# Side-chain substitutions in a nanobody designed against a DUF6957 domain protein

The target, a DUF6957 domain-containing protein from Gammaproteobacteria: MAGTKLEKFNDFLLTEGEVIDSTCDDEAASIALAQELCPGKPYCSVRQWVLVDLDISDDKKALLKNQGLQPILLYAHSVVTDSARRFAPGDWVRSTLLVNLKSDFLFETKNSVYILLGAGSRKTAEPTVVTSIF

The starting nanobody, numbered sequentially along its chain: QVQLQESGGGLVQPGGSLRLSCAASGSISSDNSMGWYRQTPGNQRELVATITSIGLIKYADSLKGRFTISRENAENTVYLQMNSLKPEDTAIYYCKYEELTGEYDYEIYWGQGTQVTVSS

Co-folded model of the target and the binder:
Amino acid sequence: MAGTKLEKFNDFLLTEGEVIDSTCDDEAASIALAQELCPGKPYCSVRQWVLVDLDISDDKKALLKNQGLQPILLYAHSVVTDSARRFAPGDWVRSTLLVNLKSDFLFETKNSVYILLGAGSRKTAEPTVVTSIF
Amino acid sequence: QVQLQESGGGLVQPGGSLRLSCAASGSISSDNSMGWYRQTPGNQRELVATITSIGLIKYADSLKGRFTISRENAENTVYLQMNSLKPEDTAIYYCKYEELTGEYDYEIYWGQGTQVTVSS
């Protein structure tokens, strides 16, 4: 099944999503804002990012909402800086679910804030495609 | 509850080769990624290579062509073949294991590291 999962993930990567123009190009200013708006959370700045809307049932979306979560993940091809040193520069990263998107470029999760540098995209995918990249 | 055992480090002359291994044991998820990172004193840990359970591979741009990552899924073991070694490759090499827990949560485990020294 690994080849079939790889093919589906490659299709996800190659599918054009909605392009999102850059709202943030200044990493230092963005880190300062992340620390102000999301105090106490480690930050991770990223480039070549994709917001992934999960294609799941309305019942599952409601369950997530009751937990303070949105059915959206972040996938990014390139980490720039990670304050918690969980990821190295150049690493790819997959977030947990979105709690709140602040200032259009601060992707806040339960335990982190991801700073979306430059332009990116937004796509819809089934959870099995996105979570299968392990 | 995942344990990582690195091996294969050591002292080697410039131009030489080493093969690093990292075996994961314990409660292993079928959906995981493994990789190699390295660190020199005073610097942050940097990516060397990662490989997912579905075969996606990423290398640090500066290391393309000299290092090859591979994995044996049946044994939950990842390898790093390091060729044409240079003194600047001297570092502690760490194995990383990352897995899904639940639908959308992750856990990350690090090995204790294995020293690679490239010197005349």

All structures and binding effects described here are computed predictions, not experimental measurements.

1. Relative to the running best, still the starting design, Y106E is predicted to bind worse. In CDR3, Y106 lies against target R94, S95, T96 and F134, whereas the glutamate variant has no reliable docking geometry. The site appears to need a ring more than a charge complementary to R94.

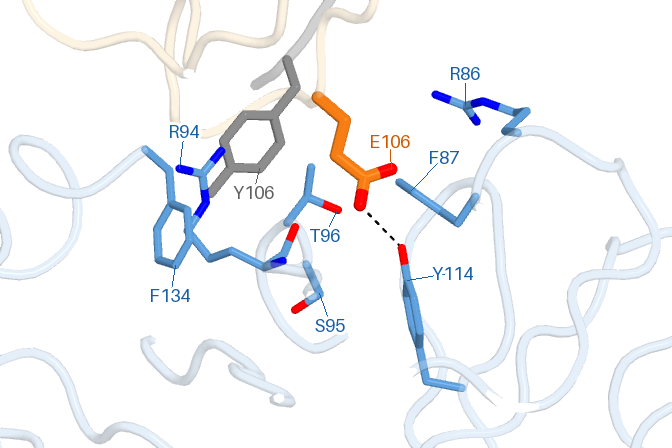
Y106E near target R94, S95, T96 and F134, with the old side chain gray, the new one orange and target residues blue. Dashes in these pictures mark polar contacts in a single prediction; some don't hold up in repeat predictions, and the text doesn't count them.

2. The binder with T52I, L56M and E103D is expected to bind less avidly than the running best. In CDR2, T52 rests on target I133 and F134, and L56 on L6, F9 and W92; E103 in CDR3 only grazes the target. The variant cannot be placed with confidence, so the loss is not traceable to one substitution.

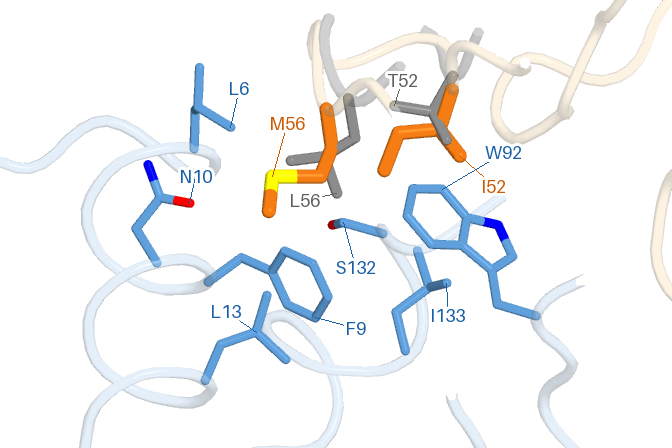
L56M and T52I near target L6, F9, W92 and I133.

3. Given K96G, the variant is expected to fall short of the running best. K96 in CDR3 forms a salt bridge with target D91. Glycine removes that pairing and may loosen the loop, either of which could explain why no dependable complex emerges.

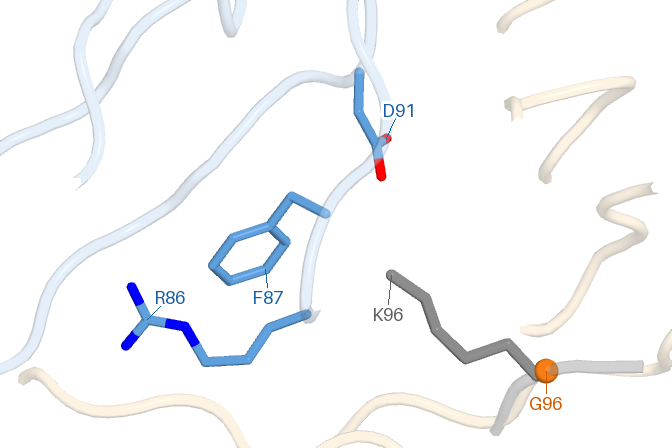
K96G, laid onto the earlier design's pose, near target R86, F87 and D91.

4. The prediction for E98Q is, in short, much better. Both side chains at this CDR3 position meet target F134, but the neutral amide is presumably cheaper to bury against an aromatic ring. Binder S33 gains packing and a backbone hydrogen bond with F134, and L47 reaches target D91, while T52 and S53 lose their contacts at the target's C-terminus. This variant becomes the running best.

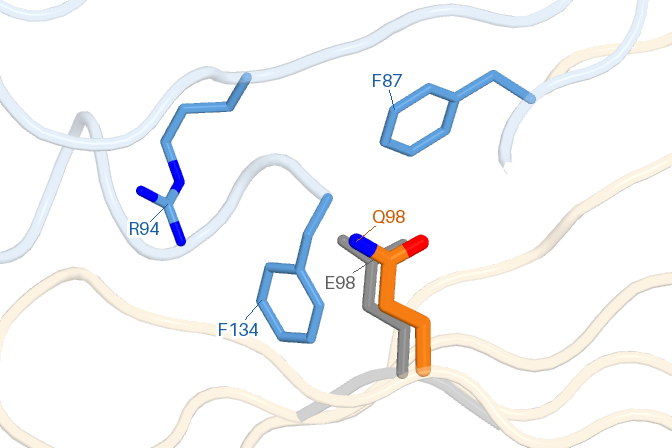
E98Q near target F87, R94 and F134.

5. Judged against the running best, K58S confers greatly diminished predicted binding. K58 in CDR2 hydrogen-bonds to the backbones of target H77 and G90 and lies along H77 and W92. Serine is probably too short to do either, and the variant's placement becomes uncertain.

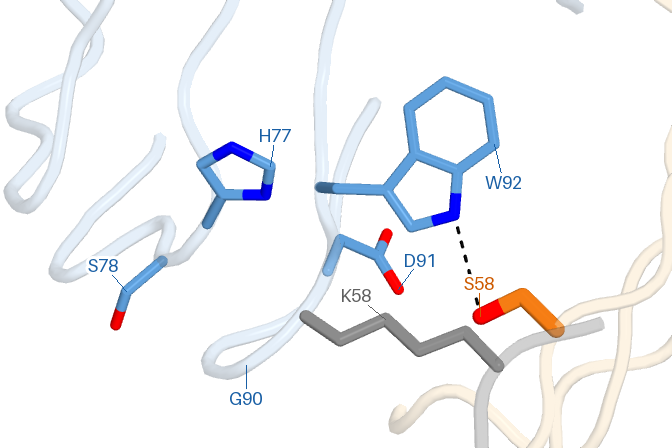
K58S near target H77, G90 and W92.

6. The main point about I54V is that it leaves the modelled interaction about as strong as before. I54 in CDR2 leans on target K5, which the shorter valine only brushes. That contact seems to contribute little here, and the running best stands.

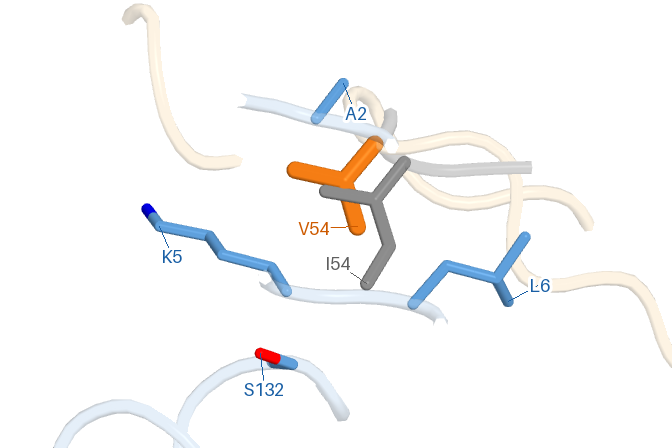
I54V near target A2, K5, L6 and S132.

7. Relative to the running best, Y106F is predicted to bind about the same. Y106 now sits against target F87, and phenylalanine does likewise, although binder S33 loses its packing on F134. Together with step 1, this suggests that the ring matters and the hydroxyl is dispensable. Tyrosine is retained.

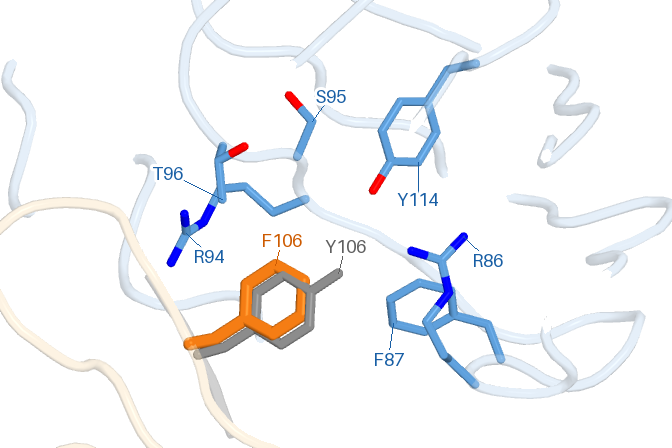
Y106F near target F87, R94, S95 and T96.

8. The binder with S33A, Q98E and L100F is expected to bind far less avidly than the running best. Alanine in CDR1 cannot make the hydrogen bond from S33 to the target F134 backbone. In CDR3, F100 meets target R94 and F134 where leucine met T131, and Y104 loses target L54 and L73. Q98E reverses step 4 and is an obvious suspect, but the three effects are not separated.

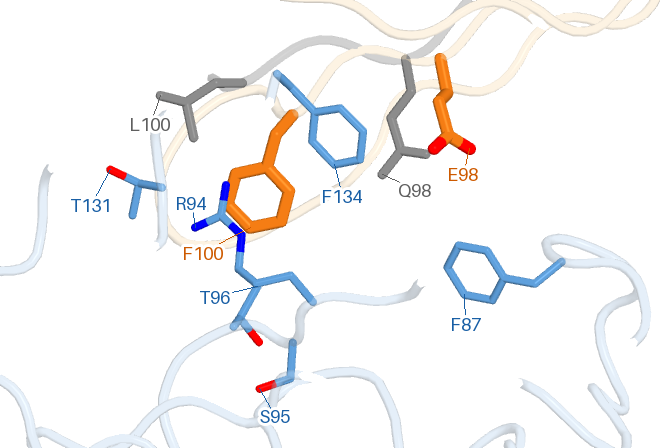
L100F and Q98E near target R94, T131 and F134.

9. Given S33K, K96H and D105N, the variant is expected to fall far short of the running best. K33 still touches target F134 but lacks the serine's hydrogen bond. H96 makes no persistent contact, forfeiting the lysine's salt bridge to target D91 and hydrogen bond to the R86 backbone. Position 105 in CDR3 stays peripheral, so the other two substitutions are the likelier causes.

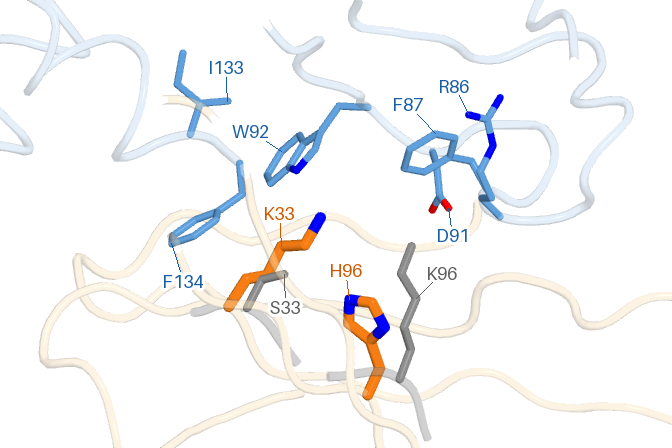
S33K and K96H near target R86, D91 and F134.

10. For D31S with I57T, the computed verdict is much worse. In CDR1, position 31 exchanges a salt bridge with target K5 for a hydrogen bond to the F134 backbone, and binder S33 loses its own bond there. Position 57 in CDR2 only skims target W92 in either form, but binder T50 loses its packing on that ring. This rearrangement may be costly, though neither substitution is tested alone.

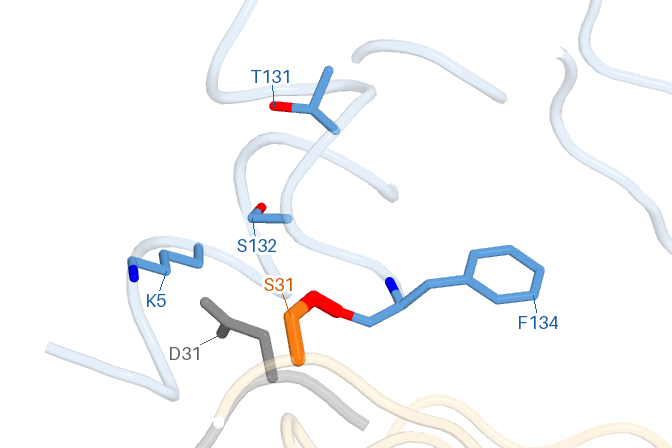
D31S near target K5, T131, S132 and F134.

11. Judged against the running best, N32F, I57L and L100Y together confer sharply reduced predicted binding. Position 32 in CDR1 loses its marginal contact with target F134, and position 57 remains at the fringe. Y100 engages more than leucine did, hydrogen-bonding to target R94 and the backbones of T131 and F134. However, binder S33, L47 and T50 lose contacts with F134, D91 and W92, respectively, so local gains may come at the expense of the wider fit.

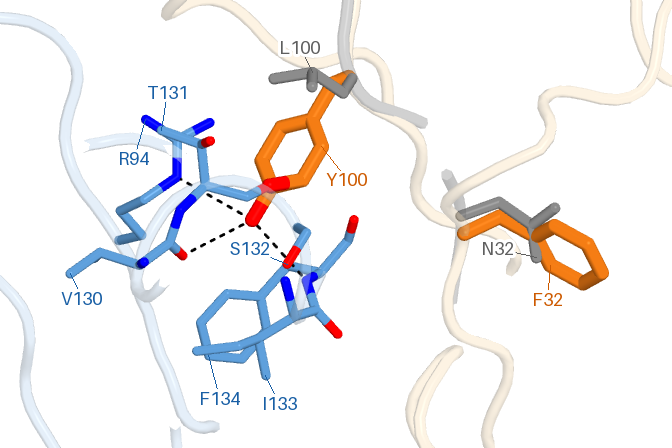
L100Y and N32F near target R94, T131, S132 and F134.

12. The combination of L56F, Y104I and Y106N greatly weakens the modelled interaction. It alters three hydrophobic contacts at once: L56 with target L6, F9 and W92; Y104 in CDR3 with L54, L73, L97 and T131; and Y106 with F87. No trustworthy complex remains. Losing both CDR3 rings is a plausible cause, consistent with step 1, but individual effects are unresolved.

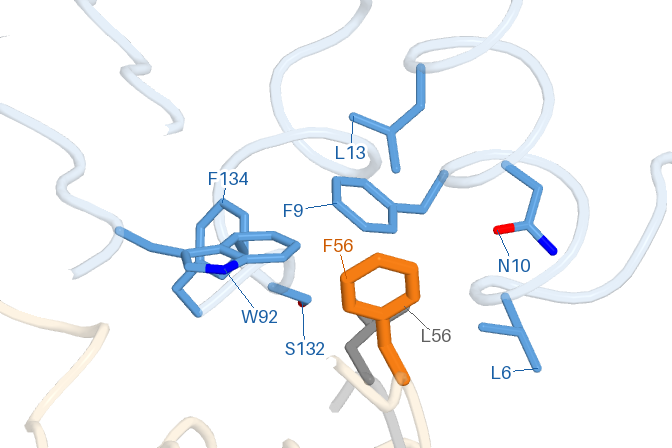
L56F near target L6, F9, L13 and W92.

13. Relative to the running best, I54V with Q98I is predicted to bind better. V54 touches target A2 in place of K5, and I98 keeps the contact with F134. Binder T52 gains target I133 and Y106 bonds to the R94 backbone, while S33 releases F134. Because I54V alone is neutral in step 6, the gain most likely comes from Q98I, extending the trend from charged to neutral to hydrophobic beside F134. Both substitutions are carried forward.

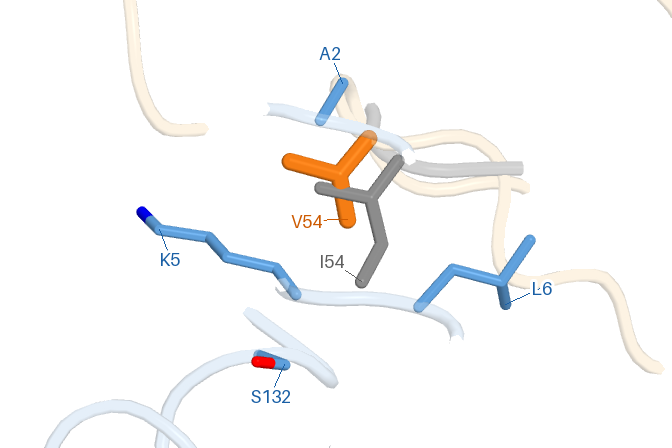
I54V near target A2, K5, L6 and S132.

14. The binder with D31S, V54I and L56F is expected to bind more avidly than the running best. D31 is by now only weakly in touch with target K5, whereas S31 hydrogen-bonds to the T131 backbone and rests on S132. The restored I54 nestles among target K5, L6, F9, S132 and I133. F56 keeps F9 and I133 and exchanges L6 and S132 for L13 and W92, while binder S33, T50 and T52 form new interactions with W92. Fuller occupation of this hydrophobic patch may explain the gain, although no substitution can be credited alone. D31S and L56F also appear in the unfavorable steps 10 and 12, so context evidently matters. All three substitutions enter the running best.

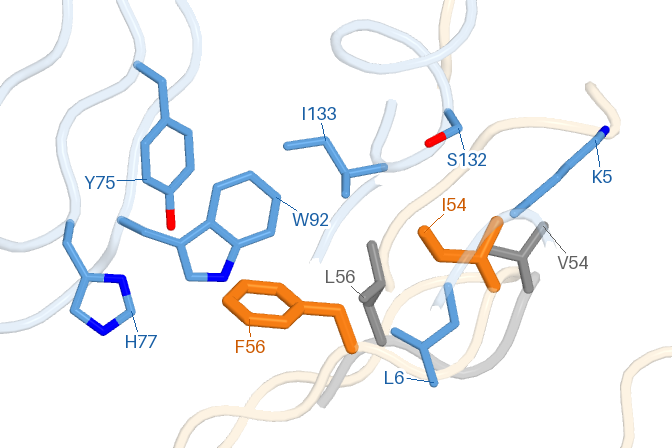
L56F and V54I near target K5, L6, W92, S132 and I133.

15. Given K96H, the variant is expected to bind less well than the running best. Histidine keeps the hydrogen bond to the target R86 backbone and lies against F87, but the salt bridge to D91 disappears. Framework Y37 also shifts its packing from D91 toward F87. With steps 3 and 9, this points to a need for a long, positively charged side chain.

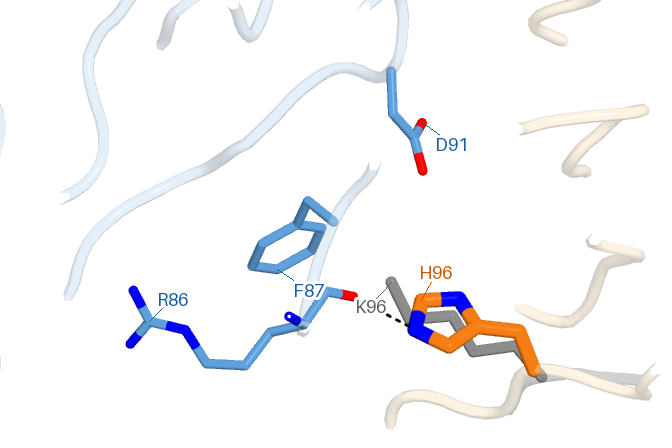
K96H near target R86, F87 and D91.

16. The prediction for L100F is, in brief, much worse. L100 fits against target T131 and F134, whereas phenylalanine only glances off these and R94. The hydrogen bonds from binder S31 to T131 and from T50 to W92 are lost, despite new contacts around I133 and F134. As may be true in steps 8 and 11, a ring here seems to disturb the seating of the other loops.

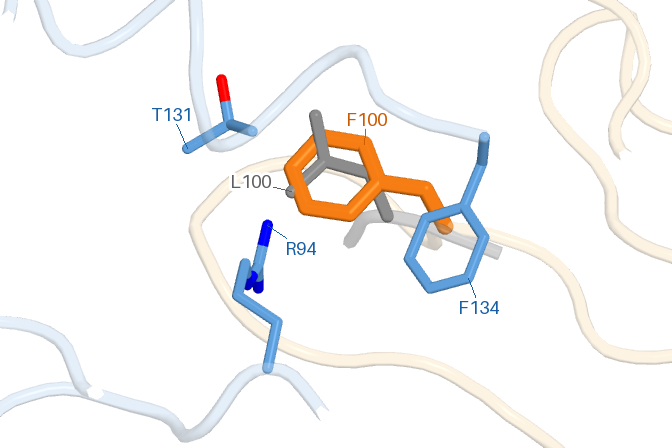
L100F near target R94, T131 and F134.

The best design overall is that of step 14, which differs from the start by D31S, L56F and E98I. Its interface is modelled with confidence, and it is predicted to bind far better than the starting nanobody.

Final sequence: QVQLQESGGGLVQPGGSLRLSCAASGSISSSNSMGWYRQTPGNQRELVATITSIGFIKYADSLKGRFTISRENAENTVYLQMNSLKPEDTAIYYCKYIELTGEYDYEIYWGQGTQVTVSS

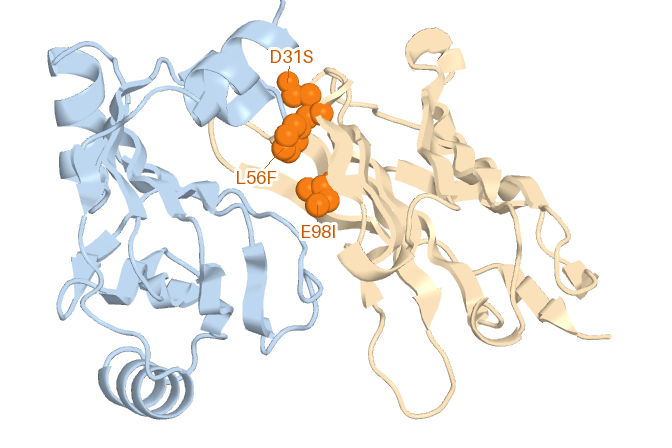
The final complex, with the target pale blue, the binder pale orange and side chains that differ from the start as orange spheres.

The predictions favor a binder that covers the target's hydrophobic surfaces while keeping two lysine anchors. Binder K96 pairs with target D91, and K58 reaches the backbones of H77 and G90 alongside W92. Position 98 is best uncharged, and apparently hydrophobic, against target F87 and F134. Position 100 suits leucine, and position 106 an aromatic ring.

With less direct support, the models favor Y104 against target L54, L73 and L97, and the combination of S31, I54 and F56 across the patch formed by target L6, F9, L13, W92 and I133. The changes to avoid are replacing either lysine with a shorter, uncharged residue, placing an acid at 98 or 106, and putting a ring at 100.